Mutating a minibinder against an ATP-binding cassette domain-containing protein

The surface covered by the binder combined a helix bearing hydrophobic side chains with neighbouring strands and loops rich in polar and charged residues. It belonged to an ATP-binding cassette domain-containing protein from Bacillota.

Target sequence: MKKEIIKINNINKAFRENPVLIDLDFSVYDNDVIYIKGENGCGKSTLLKVICGLLDIDSGSVEINSNYYIGALIENPEFSDFSNIKENLLFLGNLRSKLNIKELENLCRDFHLNLNDKKLLRNYSIGMKQKMGIIQAIMENQDILIFDEPTRGLDDYSIEVFIKKMKDLIEKGKTIIIASHDFVDIGYSRFITMKNGRLYEETAE

Starting minibinder, 71 residues: MKRYRARNAIITVDTDDDGRPTLTVETDEVTRTQVFSEAPRVIVDDGRLVLALGGNDSGVYVEQVDAERIE

Computed backbone of the complex, before any changes:
Amino acid sequence: MKKEIIKINNINKAFRENPVLIDLDFSVYDNDVIYIKGENGCGKSTLLKVICGLLDIDSGSVEINSNYYIGALIENPEFSDFSNIKENLLFLGNLRSKLNIKELENLCRDFHLNLNDKKLLRNYSIGMKQKMGIIQAIMENQDILIFDEPTRGLDDYSIEVFIKKMKDLIEKGKTIIIASHDFVDIGYSRFITMKNGRLYEETAE
Amino acid sequence: MKRYRARNAIITVDTDDDGRPTLTVETDEVTRTQVFSEAPRVIVDDGRLVLALGGNDSGVYVEQVDAERIE
């Protein structure tokens, strides 16, 4: 009934002799809103990097529907410290899209960022860079939104902005995957625990 | 110097005169170069291009295009 857009079959990944992903199966369907809970170091970021194509697997397969574009923020956001916010965001957007500047200004304003600020990013706080990381993941109308610890370093106001933005995107039919230690409810449809490199999905009962 | 063609852009990974890593994006309308503290990783696999802009592949930007390395 729902279209499968990510299919992960029996993947394994180890670093040297330390297994991190172990016989892992994972399917994502169009419009899924998935929470992956796990302690730091359990393999969450590794799984997300594999999905994004940043990390090779040792065995198994990963299939992603080619009509779906991924926007992602994994671990700490990094940008050019020698450029301002506008230069950084437009640089990324120009790889694929022409951004609507007014929409981008409004998005930045929602997070208390000024797209026209000439200050170099080397002078931005960790929290300001985290907000930019969220913005870059959604600013191009991406279809699959993947976040690793998206609210880390955010104040209460910015967490509320993030939640509201995620709920709006859910209503637009986006597929969202959030991996984090701490729960922030955006209206998840699926709940998964990651432990020792394996996934355990909760049933609705 | 490493160069890639993506659907709408030519992407060049290089260094400036001071030895700092650079990434240049050329489109029909604009050419922009940014300087980074650490070399960006450009990954092209089966026509898909992925950029990683920080150490340990943090700050990921993902794009699916008809991409290939050309230099």
């Amino acid at each position: 009934m729902k279209k499968e857009i990510i299919k992960i079959n029996n993947i394994n990944k180890a670093f040297r002799e330390n297994p991190v992903l172990i016989d892992l199966d994972f399917s994502v369907y169009d419009n899924d809103v998935i929470y992956i809970k796990g302690e730091n170091g359990c393999g969450k970021s590794t799984l997300l990097k594999v999905i994004c194509g940043l990390l090779d697997i040792d065995s198994g397969s990963v299939e992603i529907n080619s009509n779906y574009y991924i926007g992602a923020l994994i671990e700490n956001p990094e940008f050019s410290d020698f450029s301002n916010i506008k230069e950084n965001l437009l640089f990324l957007g120009n790889l694929r899209s022409k951004l609507n500047i007014k929409e981008l200004e409004n998005l930045c304003r929602d997070f208390h960022l000024n797209l026209n600020d000439k200050k170099l990013l080397r002078n931005y706080s960790i929290g300001m860079k985290q907000k930019m990381g969220i913005i870059q993941a959604i600013m191009e109308n991406q279809d699959i939104l993947i976040f690793d610890e998206p609210t880390r370093g955010l104040d209460d106001y910015s967490i509320e902005v993030f939640i509201k933005k995620m709920k709006d995107l859910i209503e637009k039919g986006k597929t969202i995957i959030i991996a984090s230690h701490d729960f922030v409810d955006i209206g998840y449809s699926r709940f998964i625990t990651m432990k020792n490199g394996r996934l355990y999905e909760e049933t609705a009962e | 110097m490493k160069r890639y063609r993506a659907r709408n852009a030519i992407i060049t990974v290089d260094t400036d005169d001071d030895g700092r890593p650079t990434l240049t994006v050329e489109t029909d309308e604009v050419t922009r170069t940014q300087v980074f503290s650490e070399a960006p990783r450009v990954i092209v696999d089966d026509g898909r291009l992925v950029l990683a802009l920080g150490g340990n592949d943090s700050g990921v930007y993902v794009e699916q295009v008809d991409a290939e390395r050309i230099e």

All structures and outcomes here were computed, and none was tested experimentally. Each trial mutated the binder and was compared with the best design so far.

1. Y to L at position 61 and E to S at position 63 weakened the modelled interaction, so the starting design stayed. The tyrosine had touched target L92 and L95 and hydrogen-bonded to E140 and the L92 backbone. Leucine, which has no hydroxyl, lay against target P77, F79 and Q136 instead. The serine bonded to target E140, apparently without making up the difference.

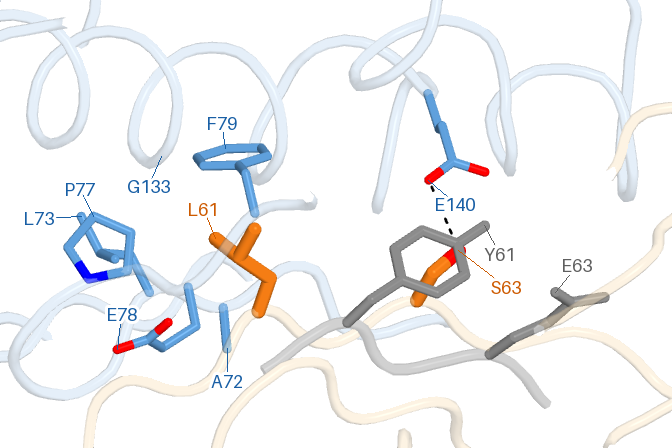
Mutations at positions 61 and 63 near target P77, F79 and E140, with old side chains gray, new ones orange and target residues blue. The close-ups each come from a single predicted structure, whose polar contacts are dashed; the text counts only contacts that most of the models share.

2. Q to L at position 34 and S to D at position 37 had a positive predicted effect, and both were carried forward. Leucine gave up a hydrogen bond to the target's E87 backbone but stayed against S80 and F91, whose ring plausibly preferred a nonpolar neighbour. The loop aspartate met target F82, despite the like charge of nearby D81. Neither mutation was tested alone.

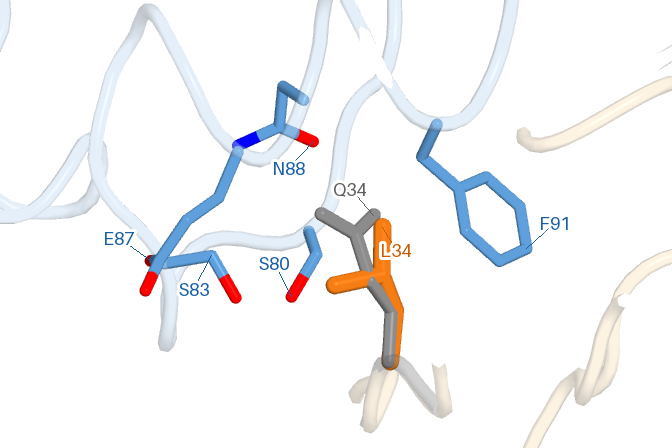
Q to L at position 34, with target S80, E87 and F91.

3. With V to M at position 30 and L to R at position 53, the modelled interaction became much weaker, and the pair was dropped. Methionine found no lasting partner, while arginine kept the leucine's contact with target E78 but lost hydrophobic L92. The binder shifted, separating its I11 from target L95 and its F36 from target F79, which may explain the size of the loss.

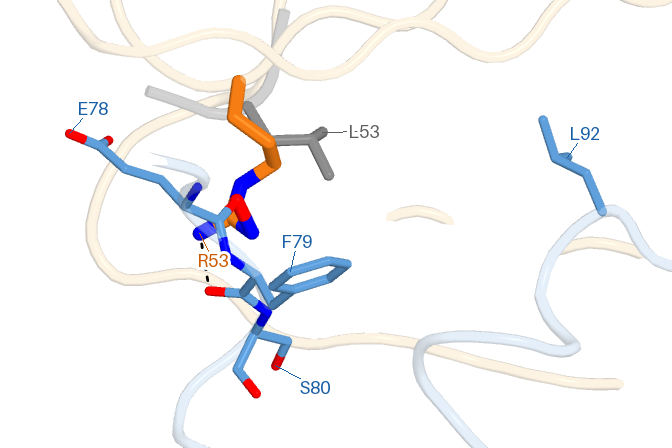
L to R at position 53, with target E78, F79 and L92.

4. S to T at position 58 and Q to N at position 64 left the prediction about unchanged and were not kept. Asparagine gained a hydrogen bond to the target's Y68 backbone, while threonine lacked the serine's bond to the N76 backbone. Gains and losses may have cancelled.

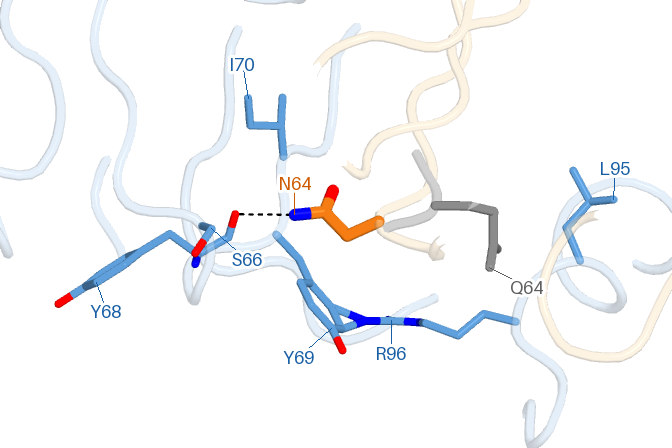
Q to N at position 64, with target Y68, Y69 and R96.

5. A to L at position 6 and V to K at position 62 strengthened the modelled interaction and joined the best design so far. Neither old residue had held a stable contact, whereas both longer replacements reached target L95. Lysine, a hydrocarbon chain with a positive tip, also formed a salt bridge with target E140. Elsewhere, binder R32 gained contacts with target L90 and N94, so the benefit had several possible sources.

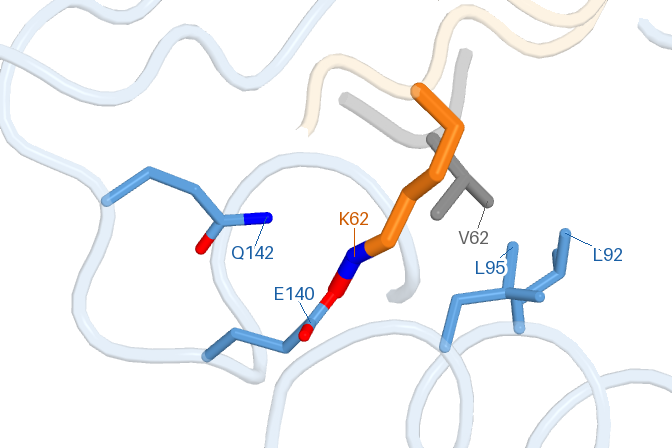
V to K at position 62, with target L92, L95 and E140.

6. For L to V at position 6 and I to Y at position 11, the predicted effect was negative, and neither was kept. The shorter valine only grazed target L95. Tyrosine maintained contact there, but binder V25 lost target N94 and L95, suggesting that this hydrophobic cluster was sensitive to side-chain size.

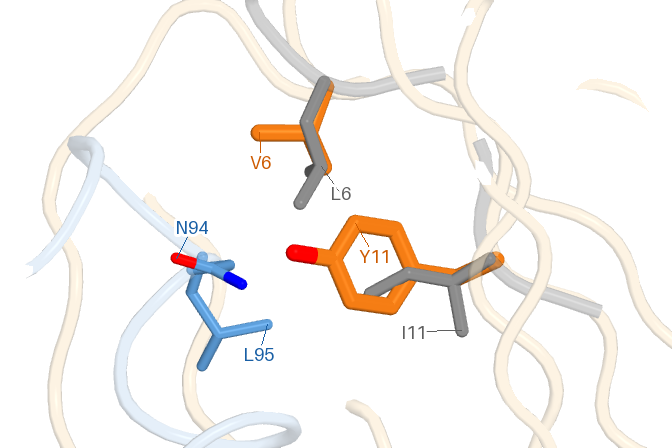
Mutations at positions 6 and 11, with target N94 and L95.

7. R to N at position 7, L to V at position 23 and Q to M at position 64 made the modelled interaction much weaker and were discarded. The arginine's hydrogen bond to target Y69 disappeared, although valine still touched F91. Methionine reached target L95 while binder L6 lost it. The damage could not be assigned to any one mutation.

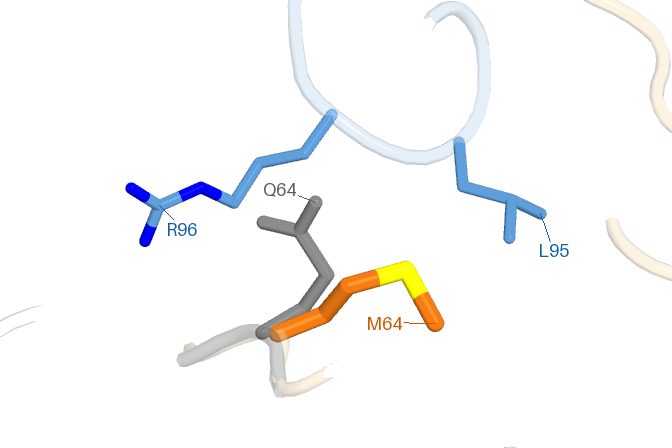
Q to M at position 64, with target L95 and R96.

8. V to I at position 25 and F to L at position 36 had a negative predicted effect and were dropped. These strand positions lost contact with target N94 and F79, respectively, and binder L6 came away from target L95. Both replacements were hydrophobic, so shape probably mattered too.

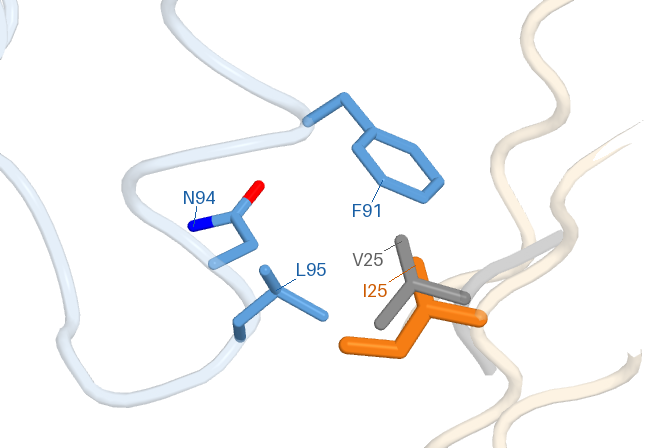
V to I at position 25, with target F91, N94 and L95.

9. R to F at position 32, F to Y at position 36 and Q to D at position 64 had a strongly negative predicted effect, and none was retained. Phenylalanine still lay against target L90 and F91 but could not replace the arginine's hydrogen bond to N94. Tyrosine preserved the contacts at position 36, while aspartate lost the glutamine's contact with target R96. These changes only partly explained so large a drop.

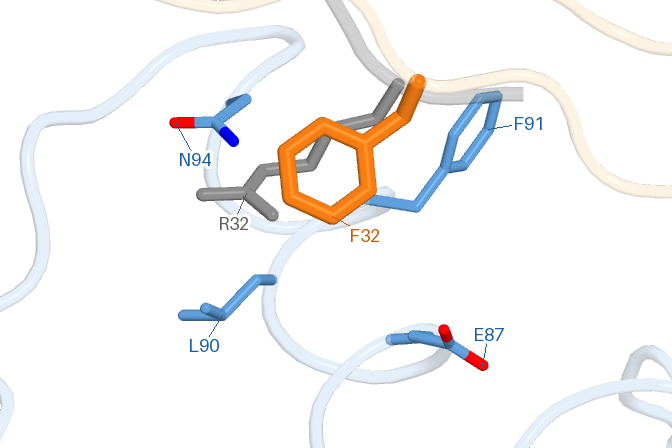
R to F at position 32, with target L90, F91 and N94.

10. After R to W at position 48 and E to D at position 63, the modelled interaction was about the same, so the best design so far stood. Tryptophan, like the arginine, merely brushed the target. Position 63 exchanged a hydrogen bond to the target's I70 backbone for a salt bridge with R96, apparently an even trade.

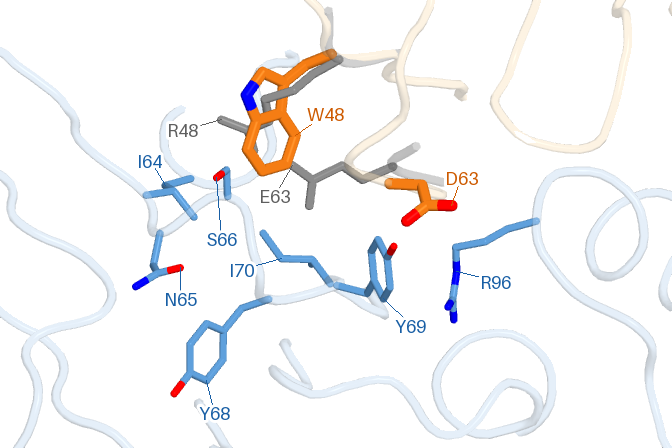
Mutations at positions 48 and 63, with target I64, I70 and R96.

11. S to Y at position 58, Y to I at position 61 and Q to W at position 64 weakened the modelled interaction and were set aside. Position 58 loosened against target E75, and isoleucine could not reproduce the old tyrosine's hydrogen bond to the C52 backbone. Tryptophan reached target L95 as binder L6 lost it, echoing the methionine of trial 7 and hinting at competition for space.

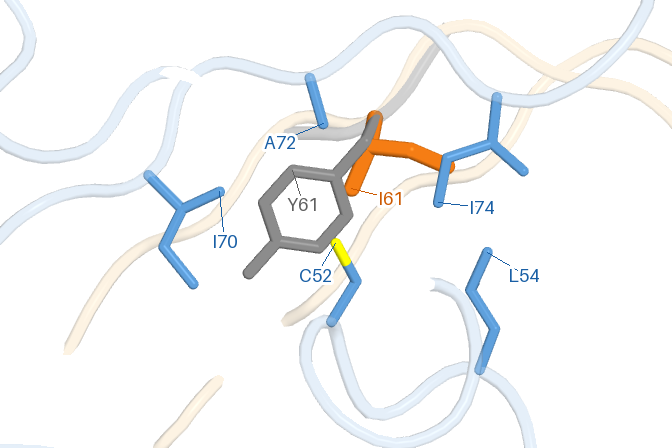
Y to I at position 61, with target C52, L54, A72 and I74.

12. With E to S at position 63, Q to N at position 64 and V to I at position 65, the modelled interaction grew stronger, and all three were carried forward. Serine lost the bond to the target's I70 backbone, asparagine bonded to the Y68 backbone, and isoleucine took over the contact with R96. Binder Y61 also gained target L54 and I74. The serine and asparagine had each appeared earlier in trials without a gain, so the isoleucine or the combined fit of this strand may have mattered.

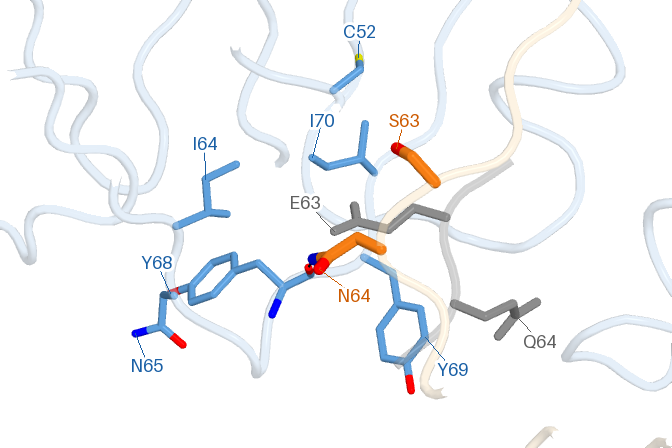
Mutations at positions 63 and 64 near target C52, Y68 and I70, with the old binder laid onto the new pose.

13. K to V at position 62 and N to D at position 64 were roughly neutral in the prediction and were not adopted. The lysine's contacts with target L92, L95 and E140 vanished, as did the asparagine's bond to Y68. New hydrogen bonds from binder R48 to the target backbone at N65 and Y68 may have compensated.

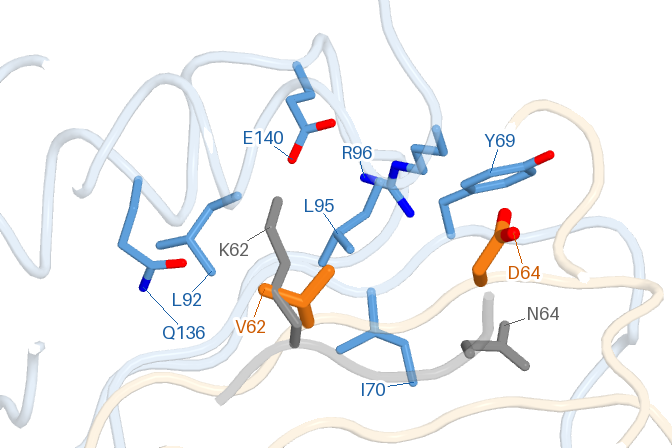
Mutations at positions 62 and 64, with target L95, R96 and E140.

14. For V to I at position 25, K to V at position 62 and S to I at position 63, the predicted effect was negative, and the set was discarded. Position 25 kept its partners, valine traded the lysine's contacts for target C52 and I70, and position 63 reached L95 and R96. Binder R32 lost target L90 and N94, a possible cause of the decline.

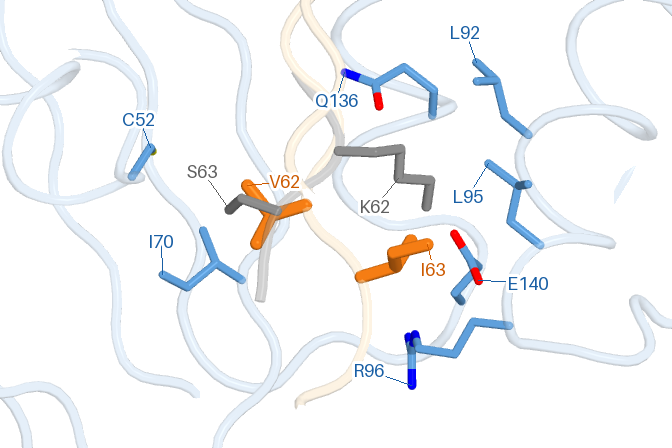
Mutations at positions 62 and 63, with target C52, I70, L95 and E140.

15. K to V at position 62 and I to P at position 65 made little predicted difference and were not kept. Valine again met target C52 and I70, and proline touched Y69 where isoleucine had touched R96. Binder Y61 picked up target L92, perhaps offsetting part of the lysine's loss.

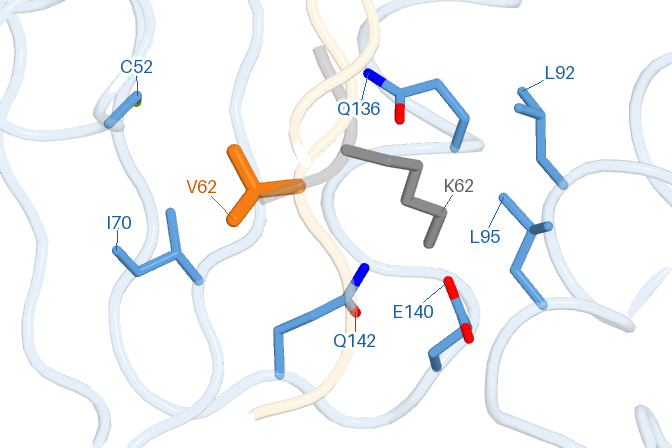
K to V at position 62, with target C52, I70, L92 and E140.

16. G to Y at position 54 and D to E at position 57 gave a weaker modelled interaction and were dropped. Tyrosine settled against target E78, while glutamate kept the backbone hydrogen bond to K49 but no longer rested against that residue. The contacts explained little, though the loop may have needed glycine's flexibility.

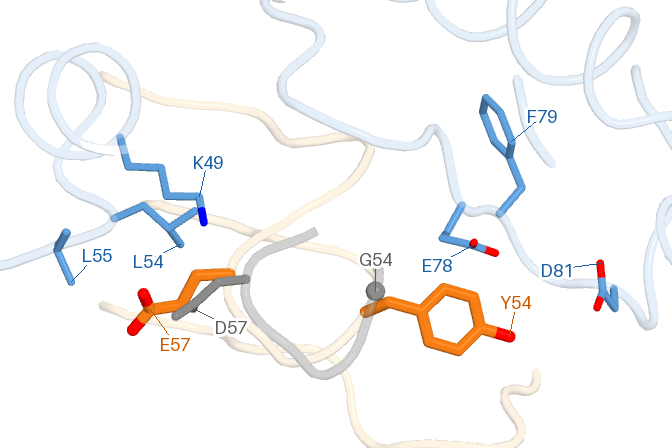
Mutations at positions 54 and 57, with target K49 and E78.

The best design overall came from trial 12 and included the mutations of trials 2 and 5. Its modelled interaction was much stronger than that of the starting design, and its interface was predicted with confidence.

Final sequence: MKRYRLRNAIITVDTDDDGRPTLTVETDEVTRTLVFDEAPRVIVDDGRLVLALGGNDSGVYKSNIDAERIE

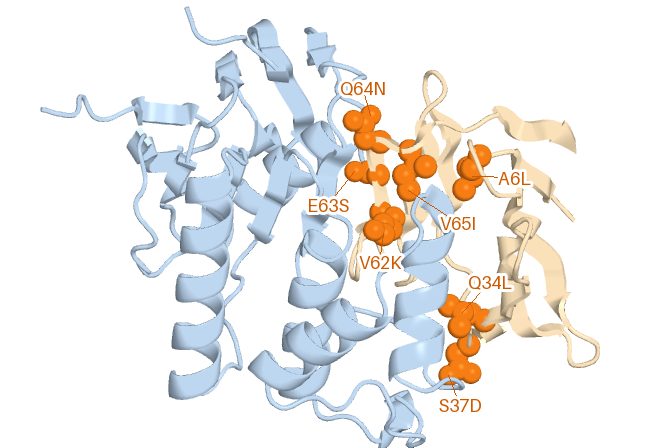
The final complex, with the target pale blue, the binder pale orange and side chains that differ from the start as orange spheres.

The predictions favored hydrophobic cover over target F91 and L95, supplied by binder L6, I11, L23, V25 and L34, with the binder's aromatic F36 against target F79. Polar contacts bordered this patch: binder R32 bonded to target N94, binder E29 paired with target K98, and binder N64 bonded to the target's Y68 backbone. On the same strand as that asparagine, the favored design placed tyrosine at position 61 against target L54 and I74, and isoleucine at position 65 against R96. Lysine at position 62 suited target E140, although valine did about as well in some combinations.

The changes to avoid were less certain, because mutations always came in groups. The predictions went against designs that shortened positions 6 or 23, enlarged positions 11 or 25, replaced binder R7, R32, F36 or Y61, altered the binder's loop at L53 or G54, or put a large hydrophobic side chain at position 64.